The binder covers a face of the target where β-strands display a patch of hydrophobic side chains, bordered by loops rich in acidic residues. The target is the head completion adaptor from Schitoviridae, possibly just one domain of it, and the binder is an 88-residue minibinder. Every structure and outcome here is a computed view of the interface, not a laboratory measurement.

Target sequence: MDLDEIITDLSIGELQQHGWFMGTLDVNNKRKLIACINIGLTELYTRFPLLTRELTLIQVEGRTLYPIKVENTLVQGELPSYNKYIDYVLDYPFTGDLIRVLSVYDEEGNEIRLNDWTACPVVATPAMDVLEVPQPVVGDALFVIYQAKHPKIDESNTTLYLPLHLKPLLLAYVAYRVYSGGTTQEHIMLANTMLQKFELLCTQQINLGTENSNDYDRNIKPCMGGWV

Starting binder: GDRVLDFDELAGIGDPGVDEILDHLRENVRDPAVLGRLRWRYRPEEDEYYIGRDTIELIRDNLPAKQYFKFKFLLTRNPKVFLDPDDR

Predicted starting complex, target first:
Amino acid sequence: MDLDEIITDLSIGELQQHGWFMGTLDVNNKRKLIACINIGLTELYTRFPLLTRELTLIQVEGRTLYPIKVENTLVQGELPSYNKYIDYVLDYPFTGDLIRVLSVYDEEGNEIRLNDWTACPVVATPAMDVLEVPQPVVGDALFVIYQAKHPKIDESNTTLYLPLHLKPLLLAYVAYRVYSGGTTQEHIMLANTMLQKFELLCTQQINLGTENSNDYDRNIKPCMGGWV
Amino acid sequence: GDRVLDFDELAGIGDPGVDEILDHLRENVRDPAVLGRLRWRYRPEEDEYYIGRDTIELIRDNLPAKQYFKFKFLLTRNPKVFLDPDDR
């Protein structure tokens, strides 16, 4: 689905009463709407595991706690060091799109049981975006699988990767965010109504078991033999 | 100059480190027809190999997780193999 499709659906549905859609949607209001859409996509990608990505973490001397941040990513030609331990050469460059770590694999391809302090090796997740390796093996790789955010929507990137059955959830959440910016009692009531609709739809999706990952797009890495 | 090689042409060069990767793929891919679709770029002047993102993803989709991460490890330790910057 495309950004223009989402804007059109909002204009005839959840946001038809909103002043932004009186006449032509101007550039400033479109920018604000895109910001709300990005927030809504992040909310859906957090509640539903719609995108999984991988990164490679190289264990380095003197470090047991590994924040997974863009600033810790190796630049081309750089050797791993205390502050630079995320390898981007063989993976997509890490953009900071991590929501949480899901699983970790060693250099033999064996999955390491996370947060099991009796394991050998021990790998823990003290925060959603931090790995702890109490006894690092300097130079050894850890292959990290993580839950990822939707790519940012902007004027250069207008494609939405969202299963069609989750589209109503996005529209409701975006409308909630847009009406929340208003100060009139009518806007406050509409915002609350859209949030309630969103939460009901989320509950219905969970109860129906229809929150499956979408069909594979080029940014999703399904594991056909091991990640089911 | 640079040549785009298939699986058999890569094996024909006889590089021991690359042969280890190719043997791993031959032994573990679910569908052997996938091997015929692999394309690596080889630079004979430097004896360097370049693997594209699409090829890595094709391999990921056709290996069990254990064997995929072992493949990634074999790539990362091979000093002659690089990610193709033109990744197409």

At the start, most contacts come from the binder's fifth helix, which carries Lys66, Tyr68, Phe69, Lys70, Lys72, Phe73 and Thr76. Each variant is built on the best design so far, called the template, and compared with it. Edits are always to the binder, and the starting design is the first template.

Would leucine in place of Tyr68 disrupt binding to the target?

Prediction: No, binding looks undisturbed. Tyr68 rests against the target's Glu54 and hydrogen-bonds to it, whereas leucine finds no lasting partner. The binder shifts, losing some contacts while its Arg53 and Ile56 reach the target's Trp227 and its Lys72 meets Val89. These gains may offset the losses. The template stays as it is.

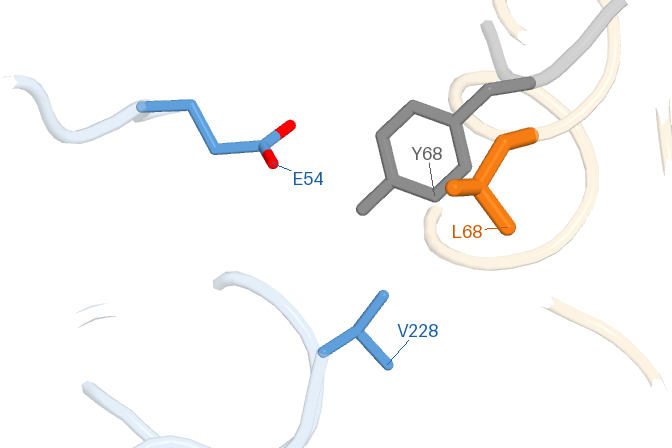
Leucine in place of Tyr68 near the target's Glu54 and Val228, with the old side chain gray, the new one orange and target residues blue. Throughout, dashed lines are the polar contacts of just the one model drawn; some don't hold up in repeat predictions, and the text doesn't count them.

Is serine in place of Ala65, together with lysine in place of Leu75, deleterious to binding?

Prediction: Yes, severely, and the pair is dropped. In the template, Ala65 grazes the target's Tyr105 and Leu75 grazes its Leu90, but the variant cannot be placed reliably on the target. Polar groups may be unwelcome beside these largely nonpolar neighbours, though either edit could be responsible.

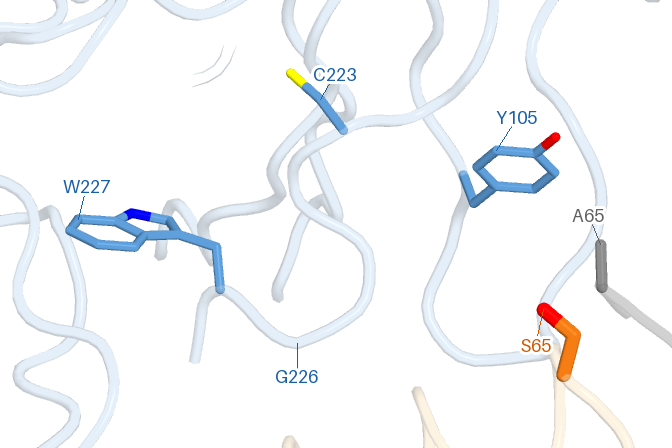
Serine in place of Ala65, with the target's Tyr105, Cys223, Gly226 and Trp227.

Does phenylalanine in place of Tyr68 make the binder–target association less stable?

Prediction: Yes, far less stable, so tyrosine stays. Phenylalanine lacks the hydroxyl that bonds to the target's Glu54, and no dependable binding arrangement emerges. Yet leucine also lacks that hydroxyl and is tolerated, so the lost hydrogen bond cannot by itself explain the result.

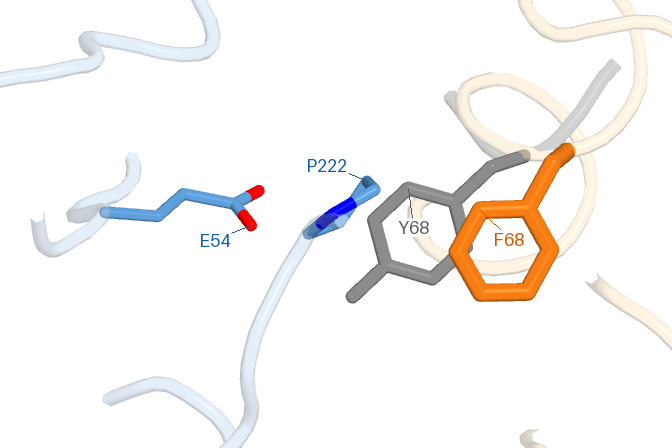
Phenylalanine in place of Tyr68, with the target's Glu54 and Pro222.

Is alanine in place of Lys72 a neutral change as far as binding goes?

Prediction: No, it's highly detrimental, and lysine is kept. Lys72 forms salt bridges with the target's Glu54 and Asp91 while lying against Phe143. Alanine offers neither the charge nor the long hydrocarbon stem, which probably explains why the binder's position becomes uncertain.

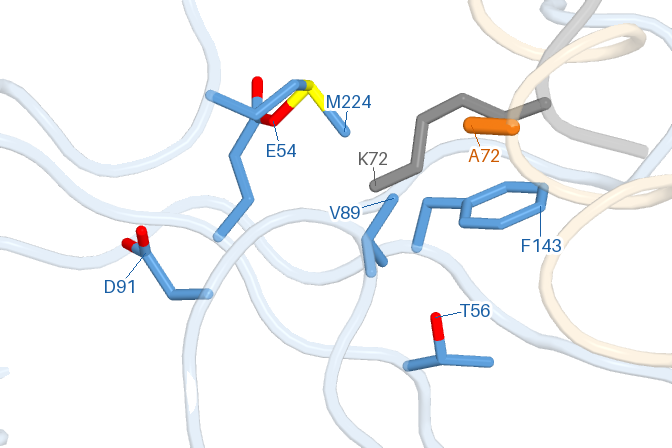
Alanine in place of Lys72, with target residues including Glu54, Asp91 and Phe143.

Would valine in place of Asp61 disrupt binding to the target?

Prediction: No, binding looks much the same. Asp61, in the fourth helix, has no stable contact with the target, and valine only brushes the target's Arg218 as the binder shifts. The position seems peripheral, and the edit is not carried forward.

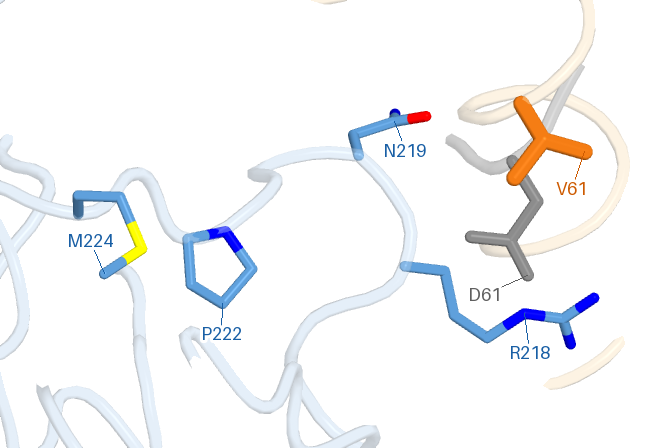
Valine in place of Asp61, with the target's Arg218, Asn219, Pro222 and Met224.

Is arginine in place of Phe69, combined with phenylalanine in place of Leu83, deleterious to binding?

Prediction: Yes, strongly, and neither edit is kept. Phe69 nestles among the target's Tyr105, Phe143 and Ile145, while Leu83 just skims Val89 and Leu90. The variant has no trustworthy placement. Burying a charge in Phe69's hydrophobic site is a plausible cause, but this pair cannot separate it from the added bulk at 83.

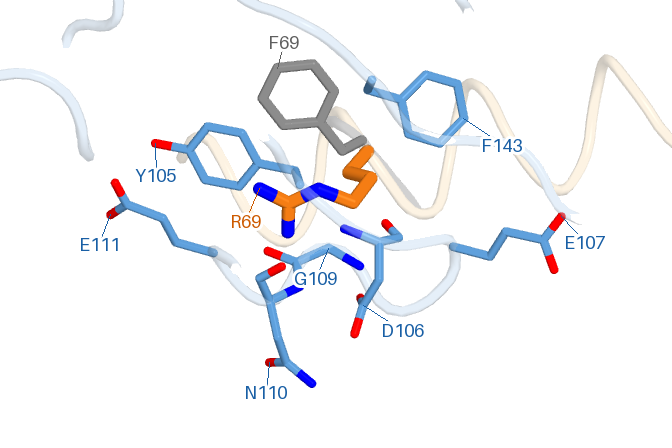
Arginine in place of Phe69, laid onto the earlier design's pose, with target residues including Tyr105, Glu107 and Phe143.

Do glutamine in place of Arg30 and leucine in place of Phe73 make the association less stable?

Prediction: Yes, association becomes less stable, and the template stands. Position 30 has no steady target contact either way, and Leu73 meets the target's Glu107 and Phe143 just as Phe73 does. The binder shifts, however: its Lys66 loses hydrogen bonds to Asn110 and the Glu108 backbone, although its Arg77 gains bonds to Glu107 and the Gly139 backbone. Leucine may fill the space less well than a ring, but that edit is not tested alone.

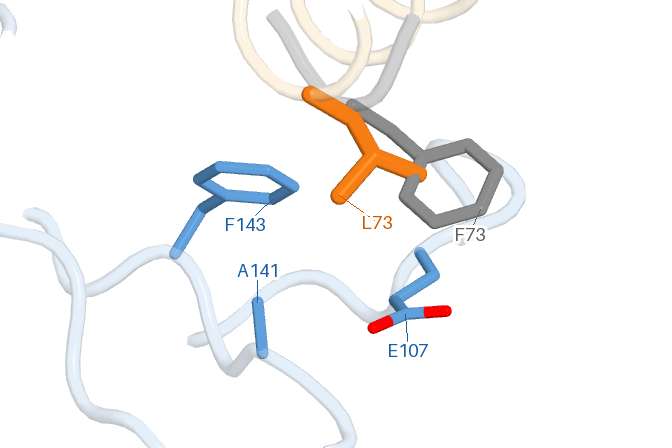
Leucine in place of Phe73, with the target's Glu107, Ala141 and Phe143.

Is asparagine in place of Asp61, along with arginine in place of Leu63, neutral as far as binding goes?

Prediction: No, it's very detrimental, and both edits are discarded. Neither original residue holds onto the target, so lost contacts do not explain why the variant cannot be positioned with confidence. Since position 61 accepts valine, a disturbance of the binder's own loop at 63 is one untested possibility.

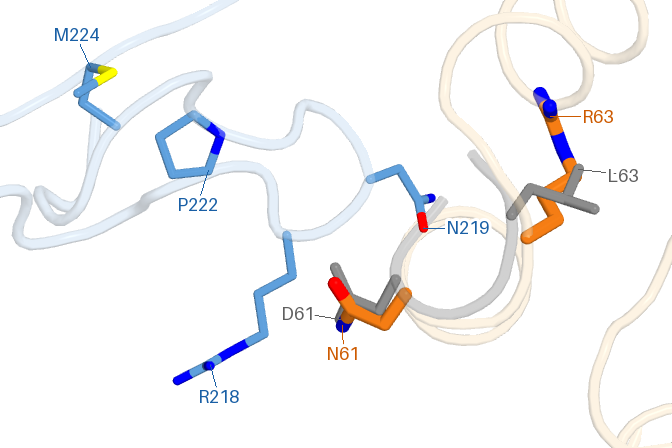
Asparagine in place of Asp61 and arginine in place of Leu63, with the target's Arg218, Asn219, Pro222 and Met224.

Would threonine in place of Arg53 disrupt binding to the target?

Prediction: Yes, binding weakens, so arginine remains. Arg53 reaches from the fourth helix to lie against the target's Tyr92. Threonine makes no lasting contact, and the hydrogen bond from the binder's Lys66 to the target's Glu108 backbone also disappears. Threonine branches close to the backbone and may suit this helical position poorly.

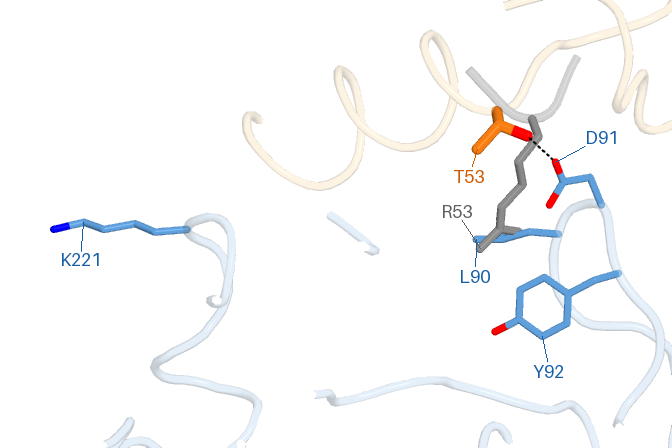
Threonine in place of Arg53, with the target's Leu90, Asp91, Tyr92 and Lys221.

Is methionine in place of Phe69 deleterious to binding of the target?

Prediction: Yes, highly deleterious, and it is not adopted. Methionine is hydrophobic too, yet the variant finds no convincing seat on the target. This suggests that the site formed by the target's Tyr105, Phe143 and Ile145 needs a flat, rigid ring more than a flexible chain.

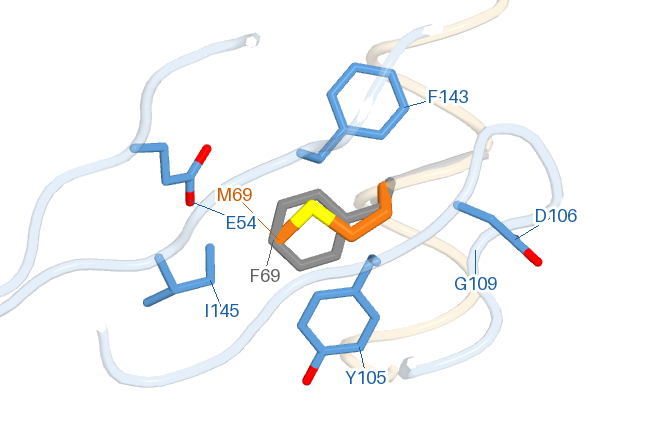
Methionine in place of Phe69, with target residues including Tyr105, Phe143 and Ile145.

Does proline in place of Leu83 make the binder–target association less stable?

Prediction: No, association becomes more stable. Where leucine only skims the target's Val89 and Leu90, proline sits snugly against both, perhaps because its compact ring allows a closer approach. The binder also shifts, so that its Arg60 hydrogen-bonds to the backbone of the target's Arg218 and Asn219, though its Glu57 comes near the like-charged Asp217. This variant becomes the template.

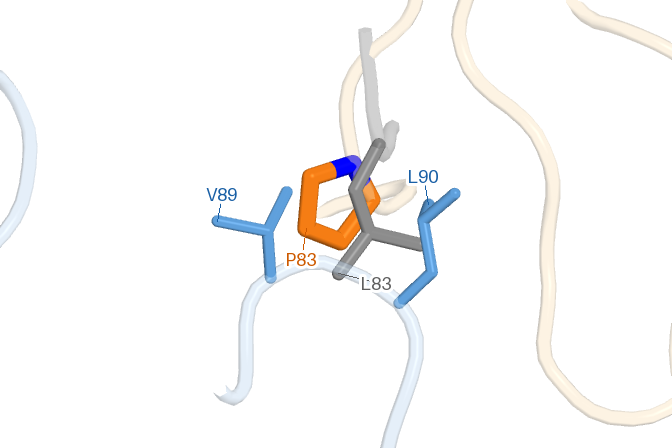
Proline in place of Leu83, with the target's Val89 and Leu90.

Is leucine in place of Thr76 a neutral change as far as binding goes?

Prediction: No, it's beneficial. In the current template, Thr76 makes only glancing contact with the target's Leu90. Leucine reaches Phe143, probably filling the hydrophobic patch better, and it also favors a helix more than threonine does. Another shift removes both the Arg60 hydrogen bonds and the Glu57 repulsion. The template now carries Leu76 and Pro83.

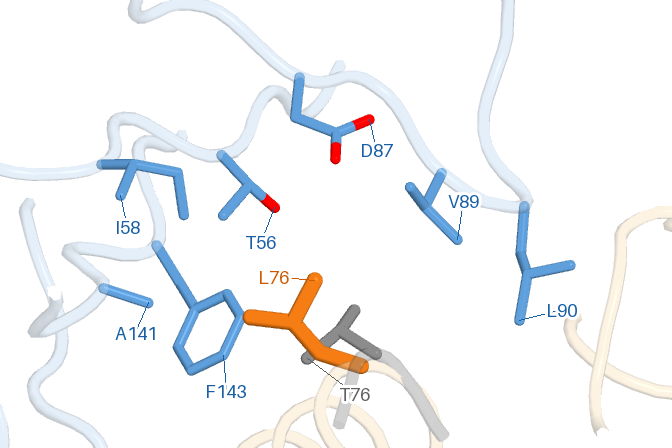
Leucine in place of Thr76, with target residues including Ile58, Val89, Leu90 and Phe143.

Would histidine in place of Phe82 disrupt binding to the target?

Prediction: No, binding looks unaffected. Although position 82 adjoins Pro83 in the binder, neither ring engages the target consistently, which likely accounts for the indifference. The template keeps Phe82.

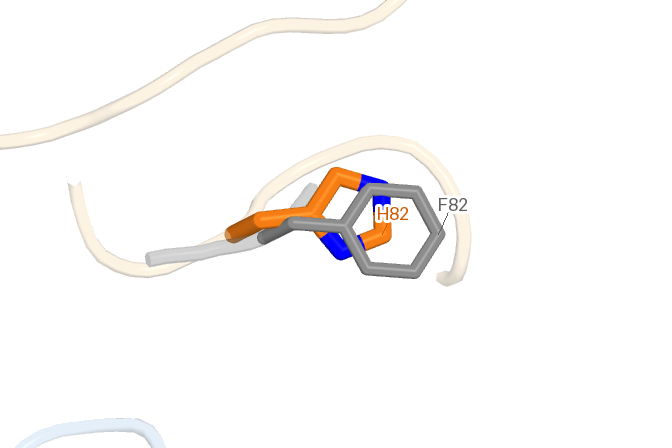
Histidine in place of Phe82, with no target residue close enough to be drawn.

Is tryptophan in place of Arg53, paired with asparagine in place of Leu76, deleterious to binding?

Prediction: Yes, badly so, and the pair is set aside. In the template, Arg53 leans on the target's Tyr92 and Leu76 on its Phe143, but the variant has no reliable binding mode. Asparagine would put a polar amide on the hydrophobic patch, and tryptophan may crowd its edge. Their separate effects are unknown.

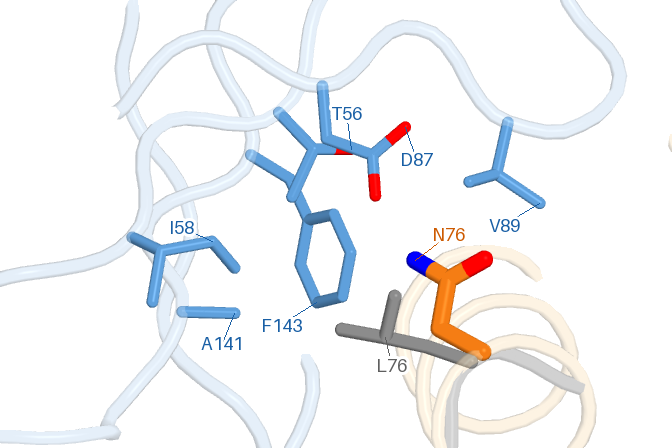
Asparagine in place of Leu76, laid onto the earlier design's pose, with target residues including Ile58, Val89 and Phe143.

Does glycine in place of Arg53 make the binder–target association less stable?

Prediction: No, stability is about the same, and the template is unchanged. The binder shifts, leaving glycine in faint contact with the target's Tyr92. Arginine's contact therefore seems dispensable here. Threonine's poorer showing may reflect its shape or the earlier template, and the contacts do not settle which.

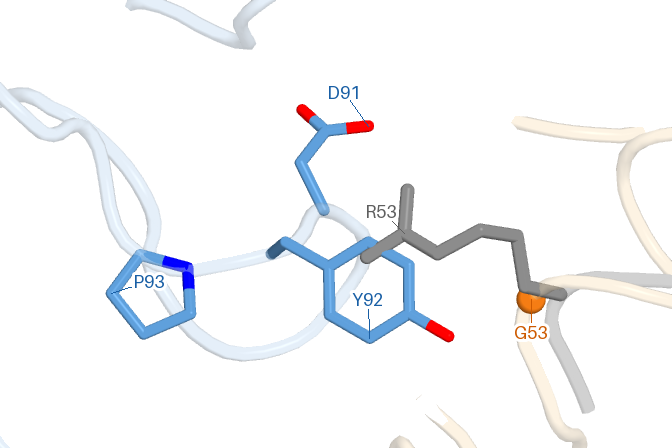
Glycine in place of Arg53, with the target's Asp91, Tyr92 and Pro93.

Is tyrosine in place of Leu75, together with glutamate in place of Leu76, neutral as far as binding goes?

Prediction: No, it's sharply detrimental, and both leucines stay. Leu75 now presses against the target's Leu90, and Leu76 against Phe143. With both replaced, the binder's location is unresolved. Glutamate would bring negative charge to a hydrophobic patch near the target's Asp87, but tyrosine's bulk could also be at fault.

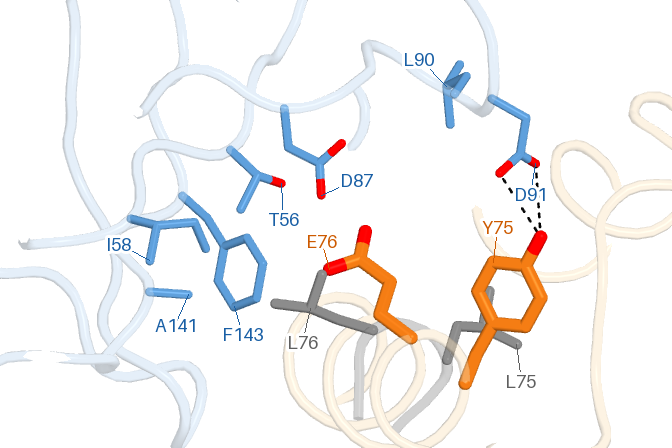
Glutamate in place of Leu76 and tyrosine in place of Leu75, with target residues including Asp87, Leu90 and Phe143.

Would alanine in place of Asp19, plus methionine in place of Val29, disrupt binding to the target?

Prediction: No, the pair enhances binding and joins the template. Neither position has a steady target contact before or after. Elsewhere, the binder's Arg77 gains a salt bridge to the target's Glu107 and a hydrogen bond to the Gly139 backbone. The effect is presumably indirect, perhaps through the binder's fold, and cannot be assigned to either edit.

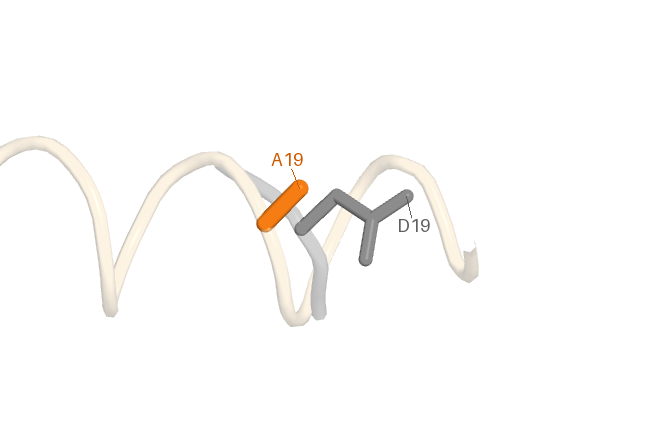
Alanine in place of Asp19, with no target residue close enough to be drawn.

Is leucine in place of Phe69 deleterious to binding of the target?

Prediction: Yes, very much so, and phenylalanine is retained. Even on this improved template, giving up the ring that meets the target's Tyr105, Phe143 and Ile145 leaves no credible placement. As with methionine, hydrophobicity alone appears insufficient.

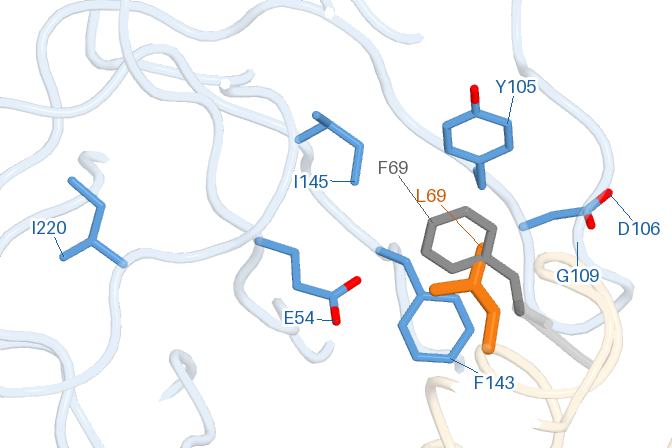
Leucine in place of Phe69, with target residues including Tyr105, Phe143 and Ile145.

The best design overall carries Ala19, Met29, Leu76 and Pro83. It is predicted to bind far better than the starting design, with a confidently modelled interface.

Final binder: GDRVLDFDELAGIGDPGVAEILDHLRENMRDPAVLGRLRWRYRPEEDEYYIGRDTIELIRDNLPAKQYFKFKFLLLRNPKVFPDPDDR

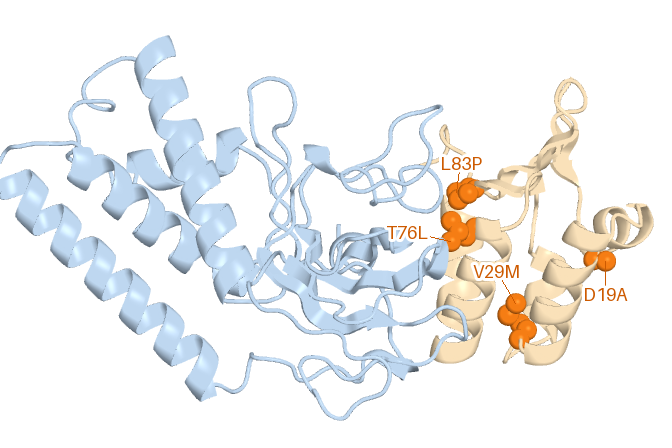
The whole final complex, with the target pale blue, the binder pale orange and side chains that differ from the start as orange spheres.

For this target, the predictions favor a helix that covers the hydrophobic patch with closely fitting side chains. Binder position 69 calls for phenylalanine against the target's Tyr105, Phe143 and Ile145, and phenylalanine is also the safer choice at 73. Leucines at 75 and 76, both against the target's Leu90 in the final model, extend the cover, as does proline at 83 against Val89 and Leu90.

Around the patch, the predictions favor positive side chains facing the target's acids, most clearly Lys72 with Glu54 and Asp91. The binder's Lys70 and Arg77 pair with Glu108 and Glu107, and its Lys66 hydrogen-bonds to the same loop, though none of these is tested directly. Tyrosine suits position 68, with leucine tolerated, while 61 and 82 show some freedom.

The edits to avoid are alanine at 72, methionine or leucine at 69, phenylalanine at 68 and threonine at 53. Polar or charged replacements at 63, 65, 69, 75 and 76 also look risky, although that evidence comes only from paired edits.